# Fitting a nanobody to a DNA repair methyltransferase

A surface that mixes aromatic rings with positively charged side chains poses a double problem: a binder has to cover the rings without leaving buried charges unpaired. This site on methylated-DNA--[protein]-cysteine S-methyltransferase from Bacillaceae spread that mixture across helices and loops.

Target sequence: MNKGFFDQVYDLVAQIPRGHVVSYSQVAGMLEQPHNARVVGWAMRQSPPERNLPSHRVVKKSGELAPGFKNQRHLLEQEGVTFDQKGRVQMKQHNWNR

Starting nanobody (VHH): QVQLVESGGGLVQAGGSLRLSCAASGFTFSDYDMGWYRQAPGKQRELVAAISPSDITYYADFVKGRFTISRGNAKNTVYLQMNSLSVEDTAVYYCATIDPESPYPTEDEYWGQGTQVTVSS

Folding the sequences together gives this model.
């Protein structure tokens, strides 16, 4: 692999289908770095704007949204993603299992 | 209350070295991921290096082995050793707390005021 880890994260995130979500730890596991969910988060903070990544589709394992991502819920709701009463994504319904 | 204070910046000739320090106060330093960012004129702020409370590190690809991030939890300080500096490294360098599960800054994240690093040819 000739790509840096951040670019691998971006390529994977770009593949998340509309209406689905993944967790930071799922991304790390898919890239064979299961202990590096933290580094996935660091990569998402640095995502280049020109990639137009569906960053809103990356959530915590519990389905909780990122506190600093103010329109994340709105973007997910536009894709048909549903939430529980505590504001968490209904992960059983929307988690991308690739 | 919460403060991040950077020091160690300055003017250095290409090929030279600098060591940046960031002294933290007003929060439980040992619980936070910490990072160094930089912003050059006309460019967006970019992550240079990050370090977890347990010393797991990340470096941006442009670092190419030249910089080393470290932390002294007993001293509430994060460091960036910068070697083999080039003109492209000229920027204001910022220390910050990092929430690794958020792609955007939150109100609970803290930033220093920055320290200028200038590399002359």
């Amino acid at each position: 692999m000739n790509k840096g880890f951040f670019d691998q994260v971006y390529d994977l995130v770009a593949q998340i289908p509309r209406g689905h979500v993944v967790s930071y730890s799922q991304v790390a596991g898919m890239l064979e770095q299961p202990h590096n969910a933290r580094v996935v988060g660091w990569a998402m903070r640095q995502s280049p704007p020109e990639r137009n990544l569906p960053s809103h589709r990356v959530v915590k394992k519990s389905g909780e949204l990122a506190p600093g991502f103010k329109n994340q819920r709105h973007l997910l709701e536009q894709e048909g993603v549903t939430f529980d009463q505590k504001g968490r994504v209904q992960m059983k319904q929307h988690n991308w299992n690739r | 209350q919460v403060q991040l204070v950077e020091s160690g910046g300055g003017l250095v000739q290409a090929g030279g070295s600098l060591r940046l320090s960031c002294a933290a106060s007003g929060f439980t330093f040992s619980d936070y991921d910490m990072g160094w960012y930089r912003q050059a004129p006309g460019k967006q702020r970019e992550l240079v290096a990050a370090i977890s409370p347990s010393d797991i590190t990340y470096y941006a690809d442009f670092v190419k082995g030249r910089f080393t991030i470290s932390r002294g939890n007993a001293k509430n300080t994060v460091y960036l050793q910068m070697n083999s500096l080039s003109v492209e490294d000229t920027a204001v360098y910022y220390c910050a707390t990092i929430d690794p599960e958020s792609p955007y800054p939150t109100e609970d994240e803290y930033w220093g005021q920055g320290t200028q690093v200038t590399v002359s040819s």

All structures and binding effects here were computed, not measured. Each candidate was compared with the baseline, the best design up to that point. Mutations always refer to the nanobody, and numbering runs sequentially along each chain, not by an antibody scheme.

## The base of CDR3 and the CDR2 face

The predicted effect of D99P on affinity was beneficial. The starting nanobody could not be placed reliably on the target, and the new CDR3 proline made no consistent contact, so contacts did not explain the gain. Proline restricts the backbone and may have helped to shape the loop. D99P entered the baseline.

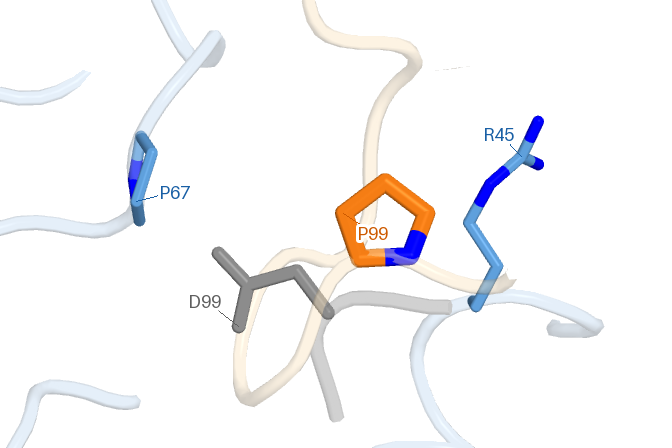
D99P near target R45 and P67, with the old side chain in gray, the new one in orange and target residues in blue. Only one of the repeated predictions is pictured each time, with dashes for its possible hydrogen bonds; the discussion ignores those that don't recur across predictions.

Candidate A50Y was predicted to be strongly unfavorable for binding. The CDR2 alanine had rested against target W42, and with tyrosine there, no reliable binding arrangement emerged. A space suited to a methyl group probably could not hold a ring, and alanine stayed.

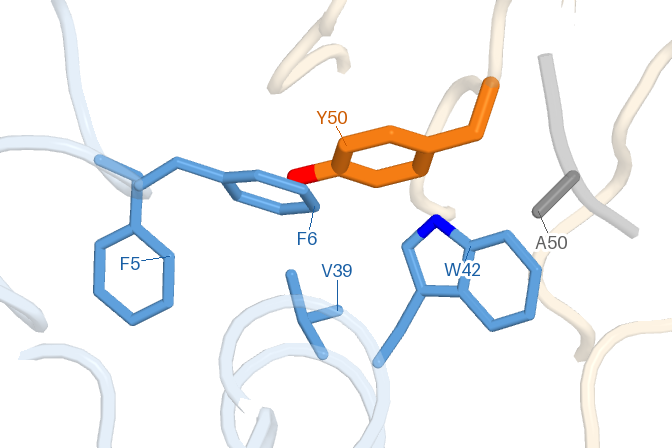
A50Y with target F5, F6, V39 and W42.

The I56L variant was expected to bind about as well as the baseline. Isoleucine in CDR2 had grazed target R38 and W42, whereas leucine leaned more fully on R38 alone. Moving the side chain's branch point seemed only to redistribute contact, and the mutation was not kept.

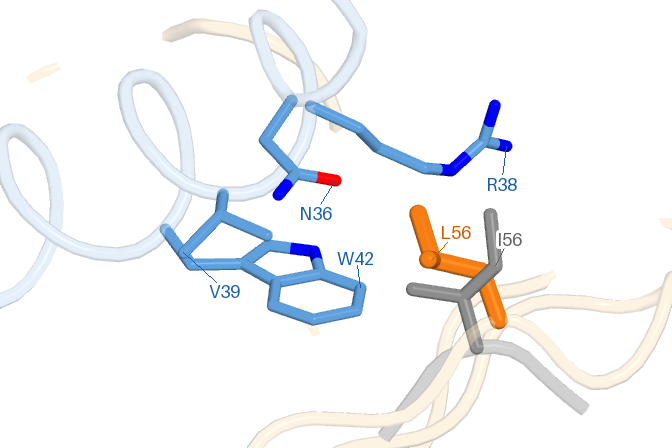
I56L with target N36, R38, V39 and W42.

Once P53Y was made, the modelled interaction was undermined. This CDR2 proline had only brushed target R38, yet the tyrosine variant could not be positioned with confidence. Added bulk or lost backbone rigidity may have been responsible, and proline remained.

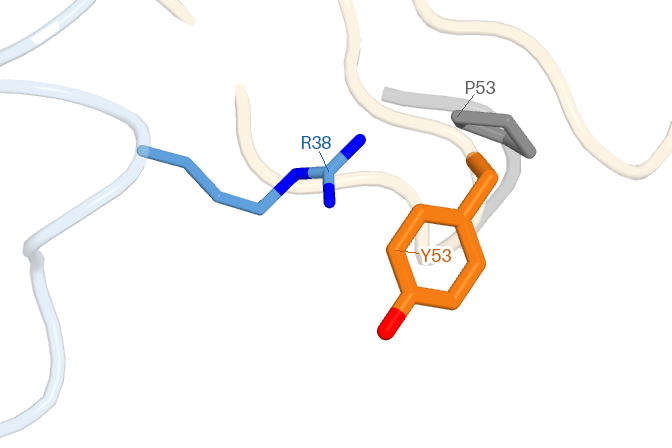
P53Y beside target R38.

## CDR3 against the target's loop

No effect on affinity was expected from S102F. Serine had touched target P67 and hydrogen-bonded to its backbone, while phenylalanine lay against target R45 and used its own backbone to bond to target Y24. Nanobody E101 lost target Y24 and K60 but gained P67, and nanobody P99 reached target R45. These exchanges apparently cancelled out, so serine stayed.

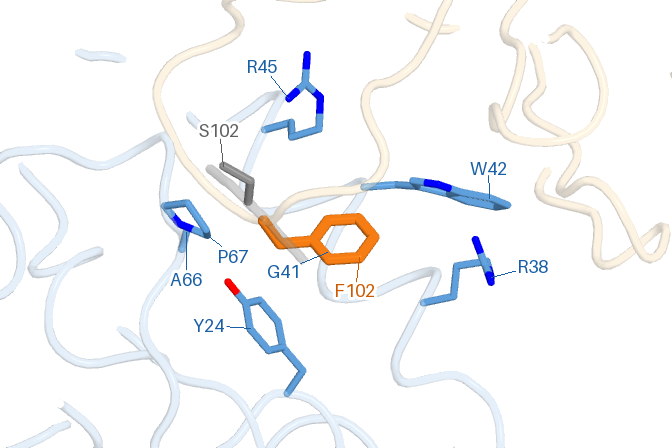
S102F amid target residues including Y24, R45 and P67.

Candidate Y104L was computed to be neutral for binding. Leucine kept tyrosine's contact with target F69 and added a backbone hydrogen bond to target R45, but nanobody S102 let go of target P67, and nanobody P105 of target R45. An aromatic ring seemed dispensable here, though the baseline did not change.

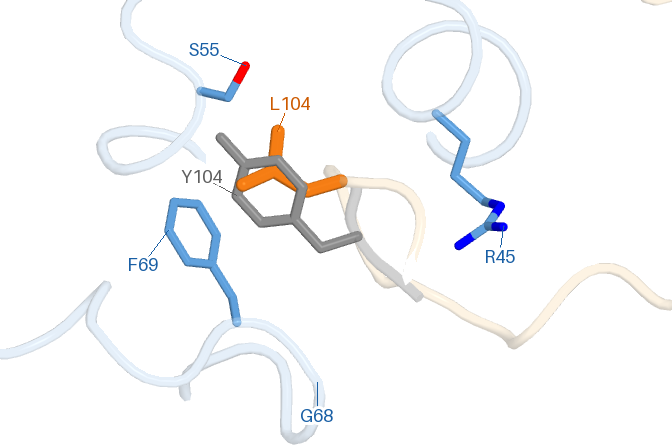
Y104L with target R45, S55, G68 and F69.

## Around target R38 and W42

The T57I variant was predicted to bind the target better. Both threonine and isoleucine at this CDR2 position only skimmed target W42, so the contacts offered no clear explanation. Isoleucine keeps threonine's branching while being more hydrophobic, which may have suited the local structure. T57I was carried forward alongside D99P.

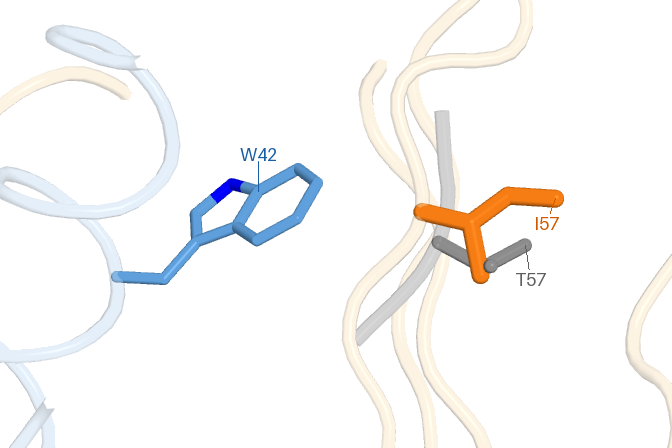
T57I beside target W42.

With A50W in place, the modelled interaction was severely undermined. Alanine's fit against target W42 gave way to a complex with no dependable arrangement, and the mutation was dropped. Together with the tyrosine result, this suggested too little room for a large aromatic residue.

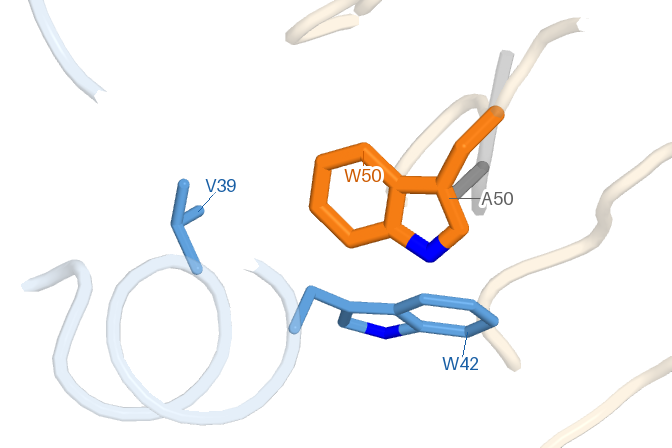
A50W with target V39 and W42.

The computed effect of D33K on affinity was highly detrimental. The CDR1 aspartate had nestled against target R38 and W42, forming a salt bridge with the first and a hydrogen bond with the second. The lysine variant had no trustworthy placement, plausibly because it removed both bonds and set a positive charge beside arginine. Aspartate was retained.

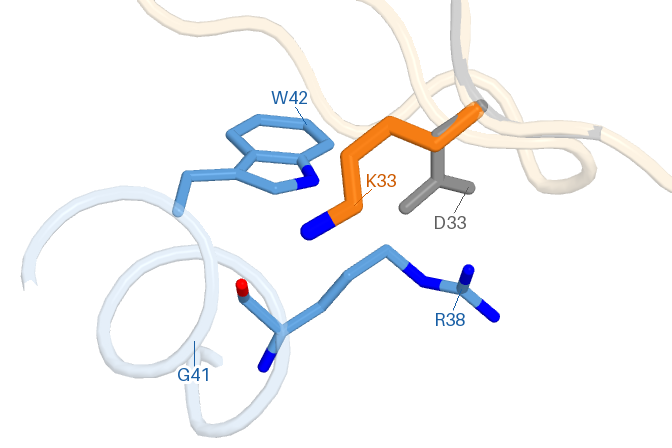
D33K, with the variant laid onto the earlier design's pose, near target R38, G41 and W42.

## CDR3 near target Y24, K60 and F69

Candidate Y104M was predicted to be favorable for binding. Methionine preserved the contact with target F69 and extended it to G68, although nanobody E101 lost touch with target K60. A flexible, unbranched chain may have followed this target loop more closely than tyrosine or leucine could. Y104M joined the baseline.

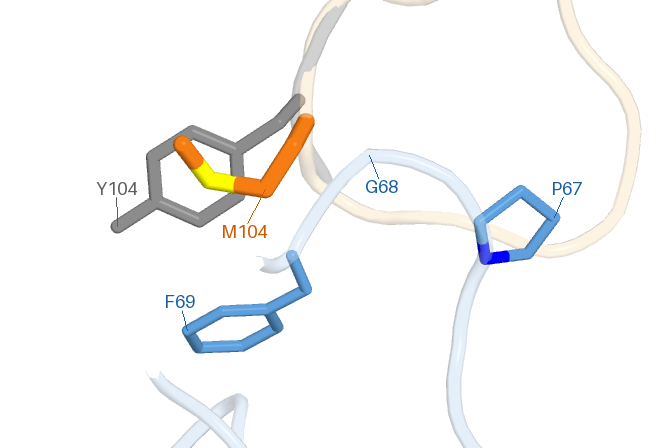
Y104M with target P67, G68 and F69.

The E101D variant was expected to bind far worse. Glutamate had lain against target Y24, while the shorter aspartate met target K60 instead. Hydrogen bonds from nanobody Y37 to target Q46 and from nanobody S102 to target P67 disappeared, as did the contact of nanobody Y58 with target V39. Shortening the side chain in this background apparently disturbed the wider interface, and the candidate was set aside.

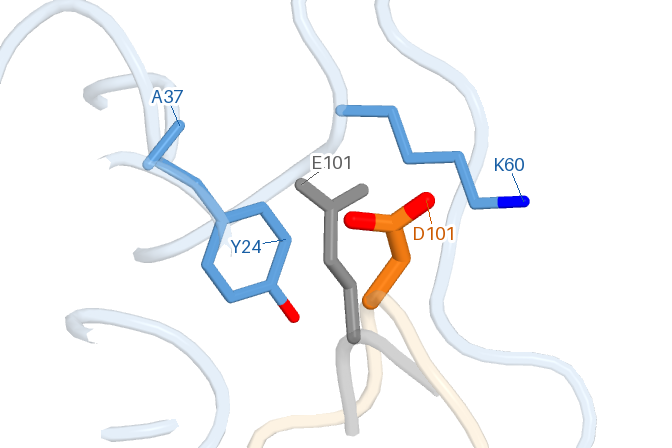
E101D with target Y24, A37 and K60.

## CDR2 and CDR1 on the target's helices

Once Y58F was made, the predicted interaction was greatly weakened. Tyrosine in CDR2 had spanned target F6, V39 and W42, and phenylalanine missed V39. The hydrogen bonds of nanobody Y37 and S102 were lost, along with the contact between nanobody P99 and target R45. Nanobody E101 gained contact with target K60, and nanobody E107 a salt bridge with target K70, but these did not compensate. The hydroxyl may have helped to position the ring, and tyrosine stayed.

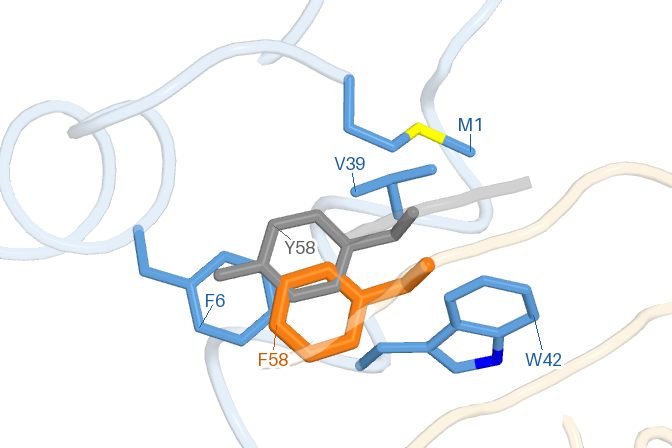
Y58F with target M1, F6, V39 and W42.

For D33I, the expected effect on affinity was severely detrimental, and the baseline stood. Isoleucine could supply neither the salt bridge to target R38 nor the hydrogen bond to target W42, and no convincing complex emerged. Since a neutral replacement failed as lysine had, charge repulsion alone seemed insufficient to explain this position's sensitivity.

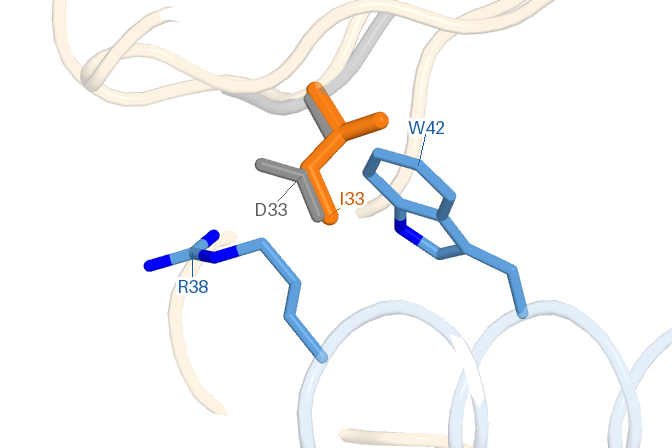
D33I, with the variant laid onto the earlier design's pose, beside target R38 and W42.

## Along CDR3 and out to CDR1

Candidate P103D was computed to be very unfavorable for binding. Proline had sat among target M44, S55 and F69, whereas aspartate made only glancing contact with target K60. Nanobody S102 lost its hold on target P67, and nanobody Y37 its hydrogen bond to target Q46. The largely nonpolar patch probably suited a compact ring better than a charge, and proline was kept.

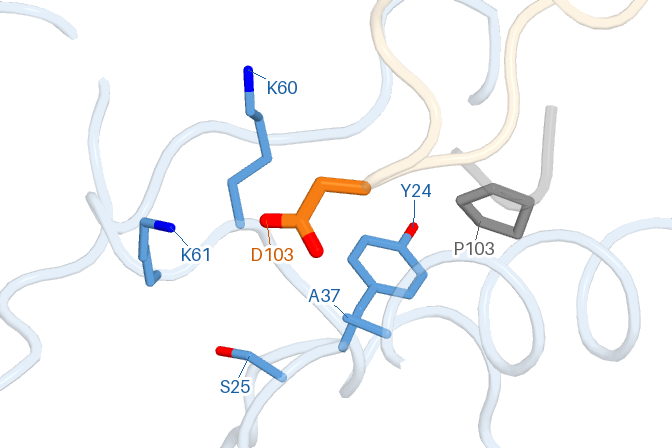
P103D, with the old binder laid onto the new pose, near target Y24, K60 and K61.

The I98V/E101D variant was predicted to bind better. Valine maintained isoleucine's contact with target W42. In place of glutamate's contact with target Y24, aspartate now bonded to that residue through its own backbone, touched target K60 and P67, and formed a salt bridge with K60. E101D alone had fared far worse against the same baseline, so the smaller valine may have let the loop settle where aspartate could pair with lysine. Both mutations were carried forward.

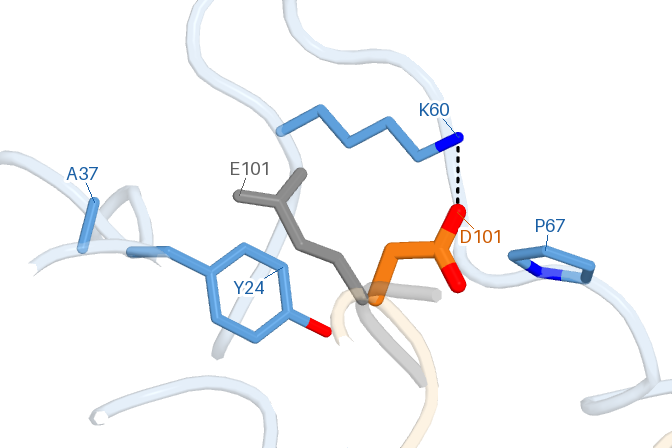
E101D from the I98V/E101D candidate, with target Y24, A37, K60 and P67.

After M104V, the modelled interaction was preserved at about the baseline level. Valine still met target F69 but no longer reached G68, and nanobody T106 lost contact with target P67. This cautioned against crediting methionine's earlier gain to target G68 alone. Methionine remained.

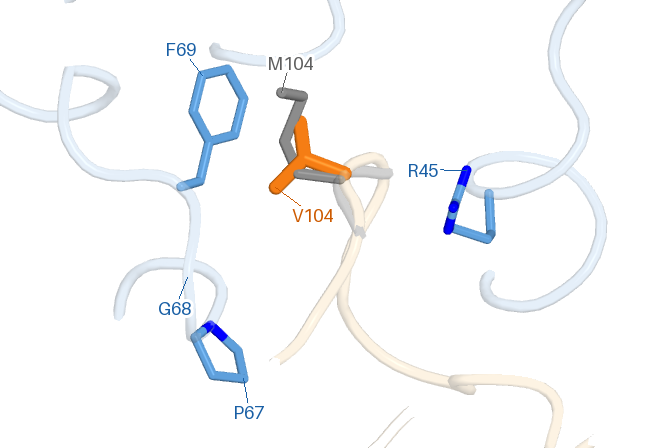
M104V with target R45, P67, G68 and F69.

The predicted effect of D101E on affinity was strongly detrimental. Glutamate kept the backbone hydrogen bond to target Y24 and lay against target Y24 and K60, but lacked the K60 salt bridge and the target P67 contact. Because this reversal left I98V in place, it indicated that the pair's gain required both mutations. Aspartate stayed.

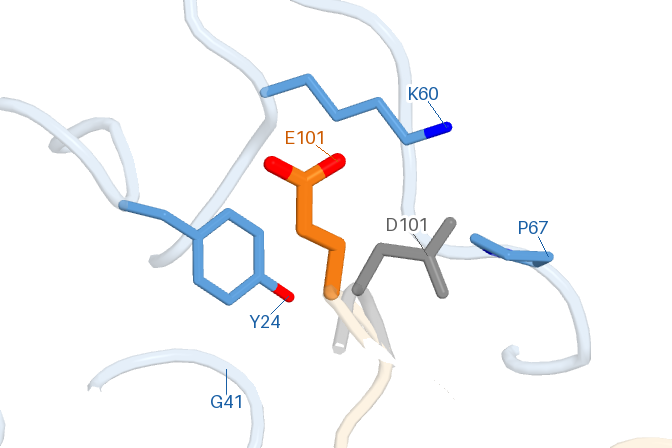
D101E with target Y24, G41, K60 and P67.

Candidate D31K was expected to be neutral for binding and was not adopted. Neither residue at this CDR1 position made lasting contact with the target. That probably explained why a charge reversal so costly at nanobody position 33 was tolerated two residues away.

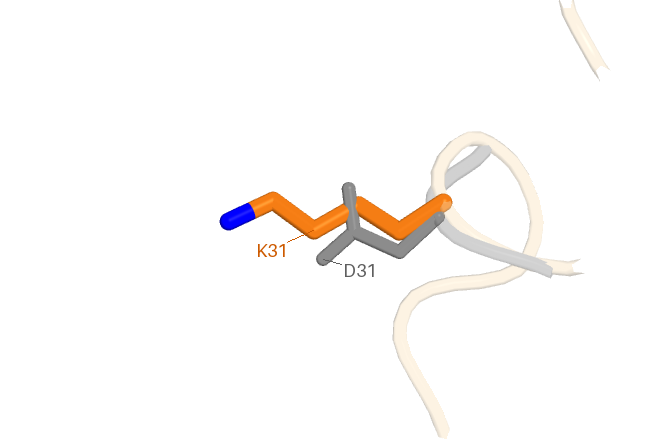
D31K, with no target residue close enough to be drawn.

## The whole interface

The best design overall carried T57I/I98V/D99P/E101D/Y104M. It was predicted to bind far better than the start, with a confidently modelled interface.

Final sequence: QVQLVESGGGLVQAGGSLRLSCAASGFTFSDYDMGWYRQAPGKQRELVAAISPSDIIYYADFVKGRFTISRGNAKNTVYLQMNSLSVEDTAVYYCATVPPDSPMPTEDEYWGQGTQVTVSS

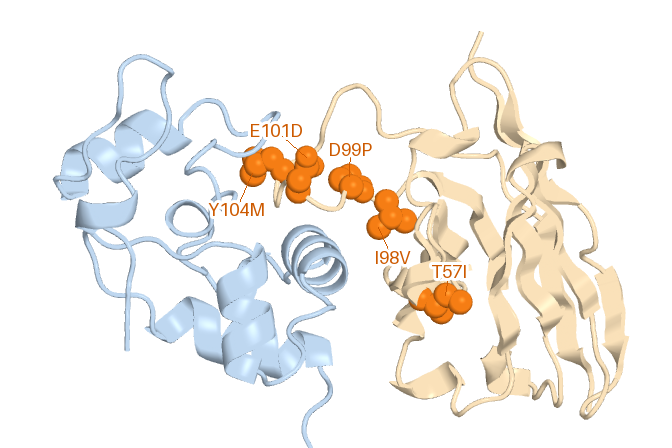
The final complex, with the target in pale blue, the nanobody in pale orange and side chains that differ from the start as orange spheres.

On the target's helices, the predictions favored an aspartate at nanobody position 33 to engage target R38 and W42, a small alanine at 50 against that tryptophan, and a tyrosine at 58 across target F6, V39 and W42. Nanobody framework residues Y37 and L47 met target Q46, and nanobody E109 paired with target R45. Isoleucine at nanobody position 57 and proline at 99 were also favored, for less evident reasons.

In CDR3, the predictions favored valine at 98 together with aspartate at 101 to reach target K60, a proline at 103 against target M44 and F69, and a hydrophobic chain such as methionine or valine at 104. They disfavored large rings at nanobody positions 50 and 53, loss of the acid at 33 or the hydroxyl at 58, an acid at 103, and separating the paired mutations at 98 and 101.